Substitutions in a nanobody against a cupin domain-containing protein

The target was a cupin domain-containing protein from Gammaproteobacteria.

Target sequence: MLVLKEEVKNTELAAFGSVANLGANVLEGDPQASGAVLVGEDGEPQQLGVFACTQGVFQVDHTFAEHATLVKGKVTLTDMNTGDSKTFGPGDAWYIAKGENLKWNIQSDEMVKHYLAIF

Starting nanobody, numbered sequentially along the chain: EVQLVESGGRLVRTGGSLRLSCAASGFPVSNFFTGWFRQAPGKEREVVAAISAFDGRETHASFVKGRFTISRDNAKNTVYLQMNSLKPEDTAVYYCAAVAPILYSYDEENYYWGQGTQVTVSS

Backbone model:
Amino acid sequence: MLVLKEEVKNTELAAFGSVANLGANVLEGDPQASGAVLVGEDGEPQQLGVFACTQGVFQVDHTFAEHATLVKGKVTLTDMNTGDSKTFGPGDAWYIAKGENLKWNIQSDEMVKHYLAIF
Amino acid sequence: EVQLVESGGRLVRTGGSLRLSCAASGFPVSNFFTGWFRQAPGKEREVVAAISAFDGRETHASFVKGRFTISRDNAKNTVYLQMNSLKPEDTAVYYCAAVAPILYSYDEENYYWGQGTQVTVSS
């Protein structure tokens, strides 16, 4: 059993560099990504981990589904096909379906989430 | 900018040895899934060996069992493939690939790929 809120506090995050290294299209700033995988070996159908990203705006074509809970920061997600937008704070959660095209606006100095990705 | 540059491919005789290098820039290899793939003429690209981003565990395809060894040097940001006991069927273009663990998926289209380096094994 993992207590995900405690895992966020206690887990050292690996740096990934620019969020563009994760396939994002950076629109504003230079958001830097980091994270740690807690459950899920390479090639497994699901992955649970911690993700952090610094301030900026970027667009992602999501190639996997994700449930995530925001632990720190302020993030606005905009559906690029419909224009629908929602702003999230700590304790809020989302589900992103595979195939969604979203704009991510990280409005705080950084955001931190724990997530479950389904490939 | 993520960039992968392979080197070391050449013509070698059956039974020979060869070491391939993959120099990475724009990201630290220790934080990414990295691997070697190959593609022979008329065949699909296939994984040869990989290093997990999660725990650094090395895996090798069964067709290279005991002959090839993947490794990395984090200080040089470089991934290696040591190839021993080479056979003519090992003739292929060898590619280095990388992907961040959070983007890891079954689709190789999400990987960053080098240009490839040709290995040719003669009888």

All structures and effects on binding described here were computed, not measured.

Round 1 tried F32P+L103N+S105T in the nanobody. Phe32 in CDR1 had rested on target Phe16, while in CDR3, Leu103 lay against target Leu22 and Phe64, and Ser105 against target Phe119. The combination was predicted to be deleterious, so the starting design remained the parent. The variant could not be placed reliably on the target. Losing two hydrophobic side chains was a plausible cause, though no single substitution could be blamed.

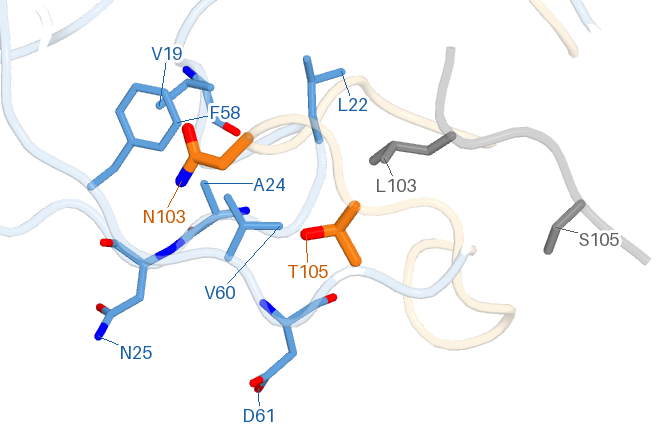
L103N+S105T laid onto the parent's pose, with old side chains gray, new ones orange and target residues, including Leu22, Phe58 and Val60, blue. In every panel, a dashed line is a polar contact in that particular model; a bond that most other predictions lack is treated as absent in the text.

Round 2 combined I51R+P101H+S105V. Ile51 in CDR2 had no lasting contact, Ser105 touched target Phe119, and Pro101 in CDR3 sat against target Phe16, its backbone hydrogen-bonded to target Gln47. The calculation disfavored the set. No dependable pose emerged, but histidine may have fitted poorly where the compact proline ring had shaped the loop.

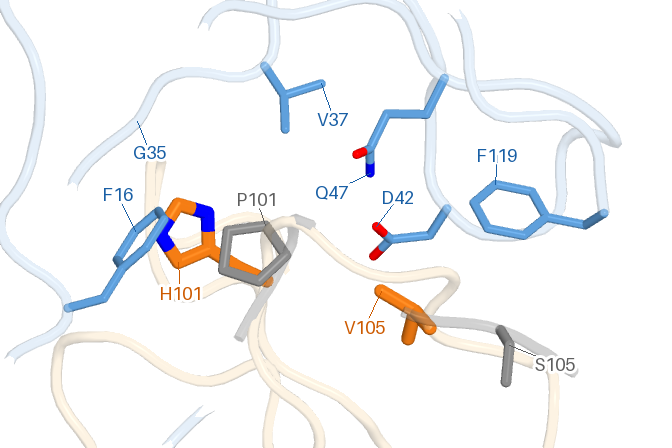
P101H+S105V, with target residues including Phe16, Gln47 and Phe119.

Round 3 made one substitution, I102T, at a CDR3 residue nestled among target Phe16, Leu22, Phe51 and Tyr115. Predicted affinity decreased. The new contacts were uncertain, but threonine was probably too small and polar for this largely aromatic cluster.

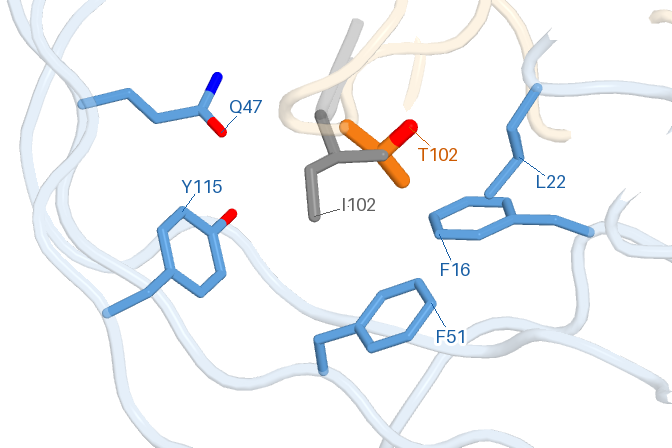
I102T, with target Phe16, Leu22, Gln47, Phe51 and Tyr115.

Round 4 turned to CDR2 with F54W, where the phenylalanine had leaned on target Val37. The variant was expected to be a weaker binder. Its placement was unresolved, and the larger ring may have been hard to accommodate.

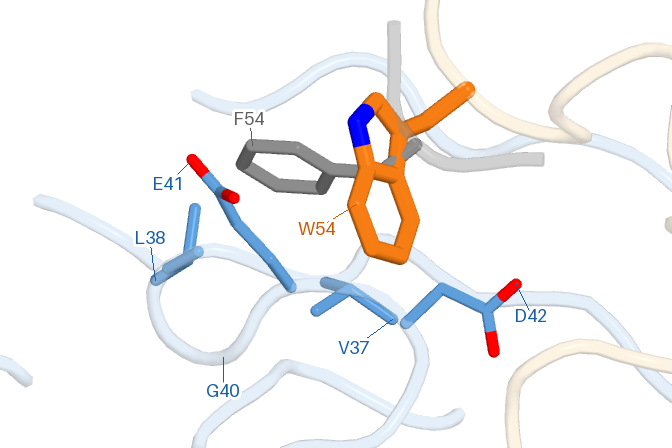
F54W, with target residues including Val37, Glu41 and Asp42.

Round 5 introduced N31Y+R57E+Y112N. Asn31 in CDR1 had touched target Ala14 and Phe16 and hydrogen-bonded to the backbone of target Ala15. Arg57 in CDR2 had no regular partner, and Tyr112 in CDR3 hydrogen-bonded to the target backbone at Ala20 and Asn21. Together the substitutions were predicted to be harmful. There was no trustworthy complex to inspect, though disrupting either set of hydrogen bonds could have contributed.

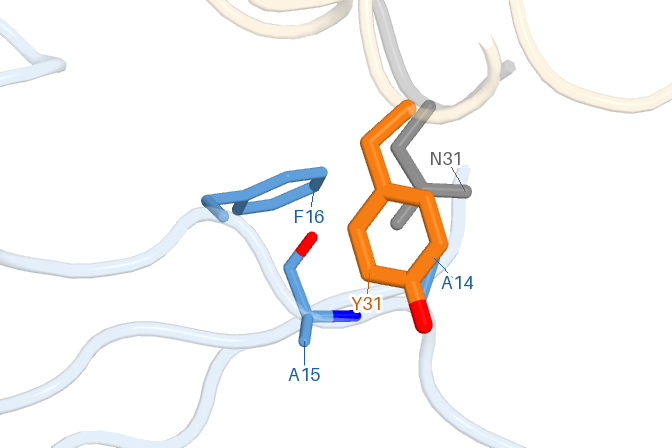
N31Y laid onto the parent's pose, with target Ala14, Ala15 and Phe16.

Round 6 tested N31F alone, replacing the same asparagine beside target Ala14, Ala15 and Phe16. The calculation disfavored it and gave no reliable pose. A phenylalanine side chain cannot reproduce the amide's hydrogen bonding, so the site seemed to prefer something small and polar.

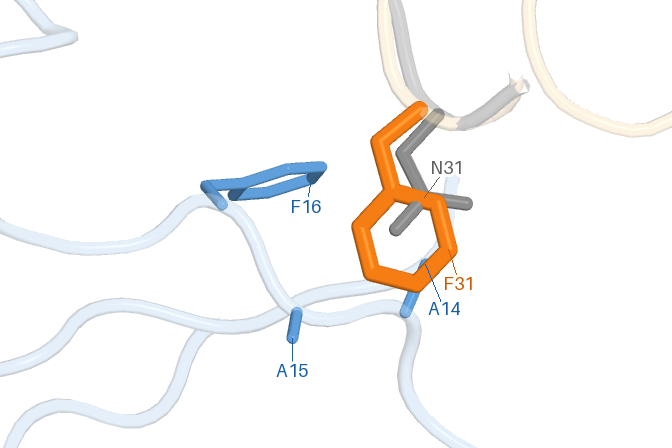
N31F laid onto the parent's pose, with target Ala14, Ala15 and Phe16.

Round 7 brought S52A+R57P+N110F. Ser52 in CDR2 had grazed target Asp42, Asn110 in CDR3 had brushed target Thr63, and Arg57 made no consistent contact. Predicted affinity decreased, leaving the starting design as parent. The variant's position was uncertain, and such faint original contacts did little to explain the result.

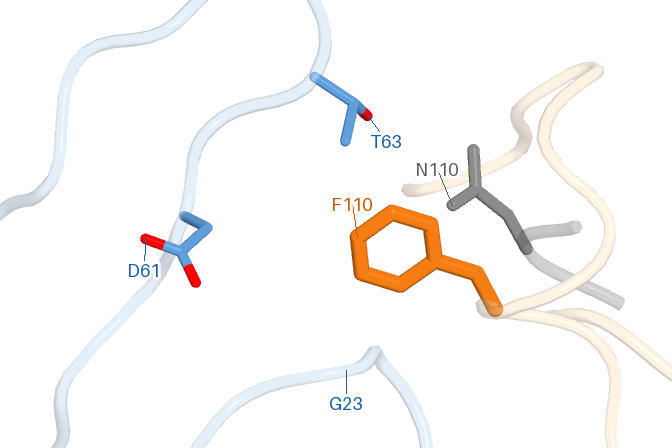
N110F, with target Gly23, Asp61 and Thr63.

Round 8 examined Y104H in CDR3, where tyrosine had lain against target Asp42 and Gly43. The substitution was predicted to be neutral and was not kept. Histidine retained only the contact with target Asp42, suggesting that the full tyrosine ring was dispensable.

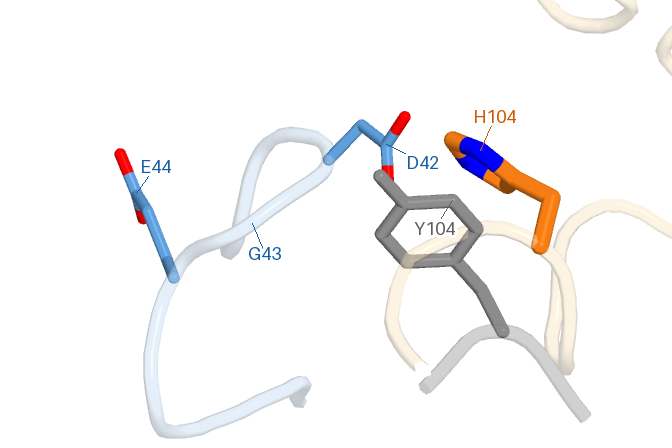
Y104H, with target Asp42, Gly43 and Glu44.

Round 9 tried R57K+Y104N+S105P. Arg57 had lacked a steady partner, Tyr104 touched target Asp42 and Gly43, and Ser105 met target Phe119. The calculation favored this variant, and it became the parent. Asn104 now lay against target Phe119, Pro105 skimmed target Gly43, and Lys57 remained unengaged. Elsewhere, the nanobody's Phe54 gained contacts with target Ala14 and Phe16. Proline may have steadied a useful loop shape, but the three effects could not be separated.

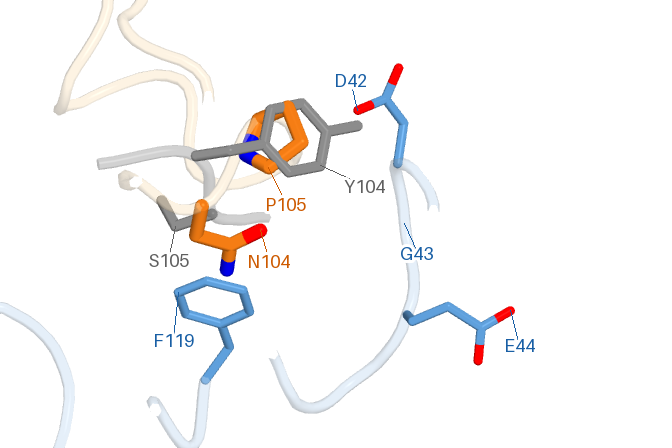
Y104N+S105P, with target Asp42, Gly43, Glu44 and Phe119.

Round 10 made Y112I. The tyrosine had hydrogen-bonded to the target backbone at Ala20 and Asn21 and also rested against that asparagine. Predicted affinity increased, and the substitution was carried forward. Isoleucine kept the packing against target Asn21 without the hydrogen bonds. The nanobody's Ala100 now reached target Phe16, and its Asp107 hydrogen-bonded to target Thr63. Meanwhile its Gly26 lost a backbone hydrogen bond to target Asn21, and its Phe54 left target Phe16. A smaller hydrophobic side chain perhaps let CDR3 settle more comfortably.

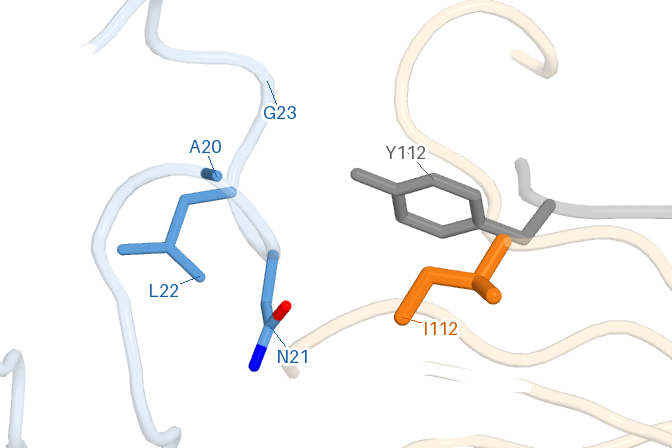
Y112I, with target Ala20, Asn21, Leu22 and Gly23.

Round 11 combined N31L+F33L+N104G. Asn31 still touched target Ala14 and Phe16 and hydrogen-bonded to target Ala15, Phe33 in CDR1 only grazed target Asp42, and Asn104 rested on target Phe119. The set was predicted to be strongly deleterious and was dropped. No credible pose was found. Losing the Asn31 amide was a likely contributor, given round 6, and glycine may also have loosened CDR3.

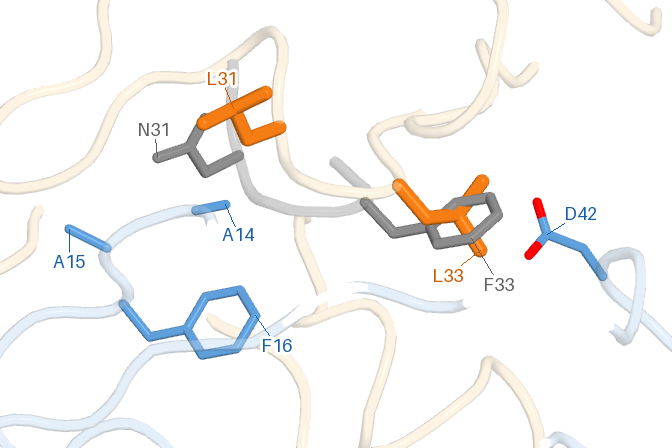
N31L+F33L, with target Ala14, Ala15, Phe16 and Asp42.

Round 12 tested P28T in CDR1, where proline had made only glancing contact with target Ala15. This was predicted to be beneficial and gave the next parent. Thr28 had no persistent contact, and the nanobody's Val2 lost its packing against target Asn21. The contacts did not explain the gain, although releasing proline's backbone constraint might have helped.

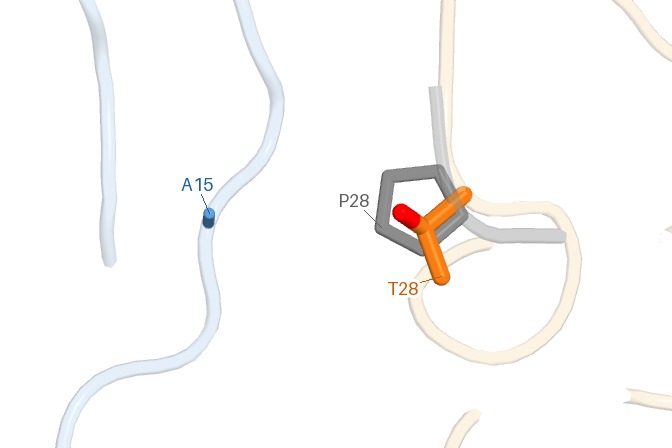
P28T, with target Ala15.

Round 13 introduced E109G, removing a CDR3 glutamate that just reached target Thr63. It was predicted to be harmless but offered no clear gain, so the parent stood. Glycine made no stable contact, consistent with a peripheral position.

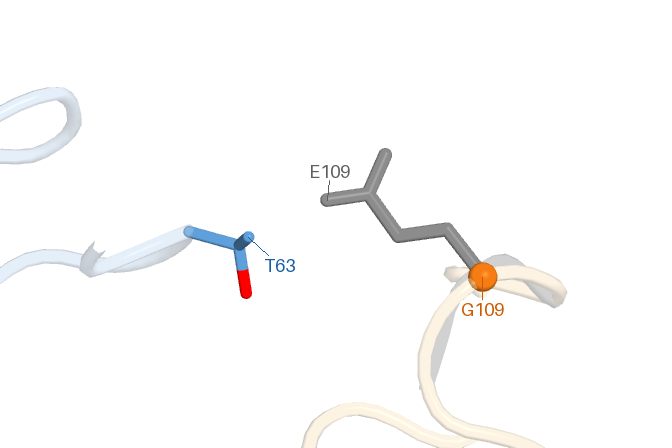
E109G, with target Thr63.

Round 14 reversed a CDR2 charge with D55K, at an aspartate without a regular target partner. Predicted affinity was about unchanged, and the parent was retained. Lys55 found no partner either. The nanobody's Pro105 gained packing against target Phe119, its Asp107 against target Thr63, and its Tyr106 gained a hydrogen bond to the backbone of target Gly43, while its Ser52 lost one to target Asp42. These shifts may have offset each other.

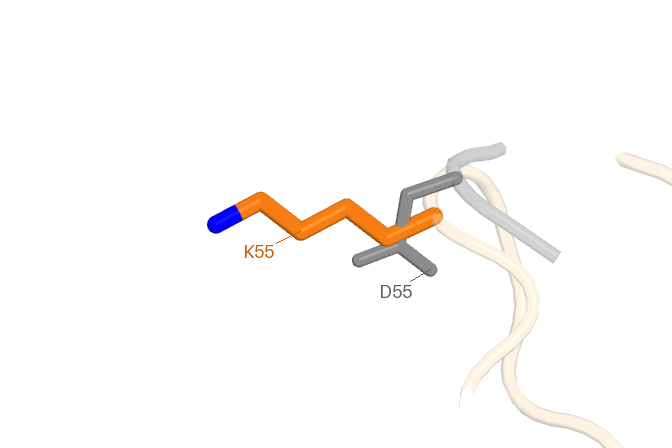
D55K, with no target residue close enough to be drawn.

Round 15 tried F54G, removing a CDR2 ring that by then rested on target Ala14. The variant was expected to be a stronger binder and was adopted. Gly54 made no lasting contact, so new packing could not account for the gain. Since tryptophan had been disfavored in an earlier parent, bulk here may have been a burden, or the loop may have benefited from glycine's flexibility.

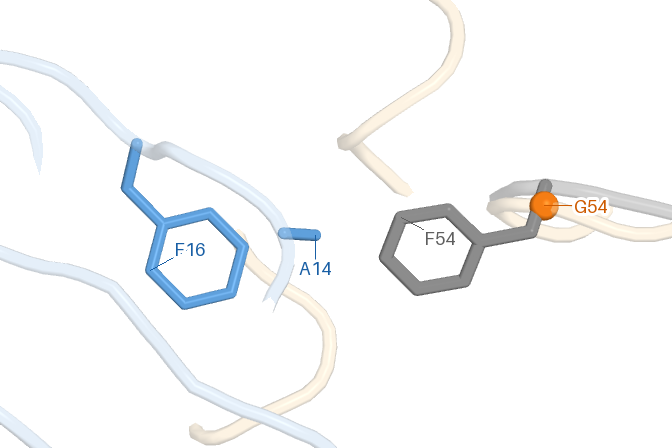
F54G, with target Ala14 and Phe16.

The best design overall carried P28T+F54G+R57K+Y104N+S105P+Y112I. It was expected to be a far stronger binder than the starting nanobody, with moderate confidence in its modelled interface.

Final sequence: EVQLVESGGRLVRTGGSLRLSCAASGFTVSNFFTGWFRQAPGKEREVVAAISAGDGKETHASFVKGRFTISRDNAKNTVYLQMNSLKPEDTAVYYCAAVAPILNPYDEENYIWGQGTQVTVSS

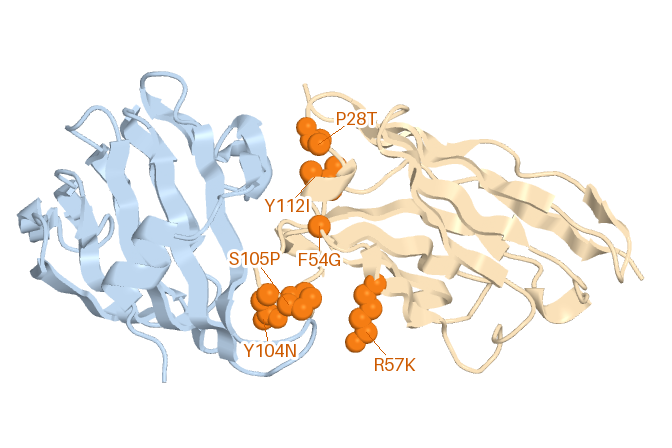
The whole final complex, with the target pale blue, the nanobody pale orange and side chains that differ from the start as orange spheres.

So what did this target want from a binder? The predictions favored a hydrophobic center around target Phe16, which was contacted by the nanobody's Asn31, Phe32, Ala100, Pro101 and Ile102. Ile102 also reached target Phe51 and Tyr115, and its neighbor Leu103 covered target Leu22 and Phe64. Single substitutions supported keeping a nonpolar side chain at binder position 102 and a small hydrogen-bonding one at 31, facing the backbone of target Ala15. The case for the nanobody's Phe32, Pro101 and Leu103 rested on contacts and combined substitutions.

Around that center, the final model had hydrogen bonds from binder Ser52 to target Asp42, from the binder's Pro101 backbone to target Gln47, from binder Tyr106 to the backbone of target Gly43, and from binder Asp107 to target Thr63. The nanobody's Phe33 rested on target Asp42, and its Asn104 on target Phe119.

Elsewhere on the binder, the predictions favored threonine at 28, glycine at 54 and isoleucine at 112, with Lys57, Asn104 and Pro105 supported only as a group. They argued against a bulky hydrophobic residue at 31, a small polar one at 102 and a large aromatic ring at 54.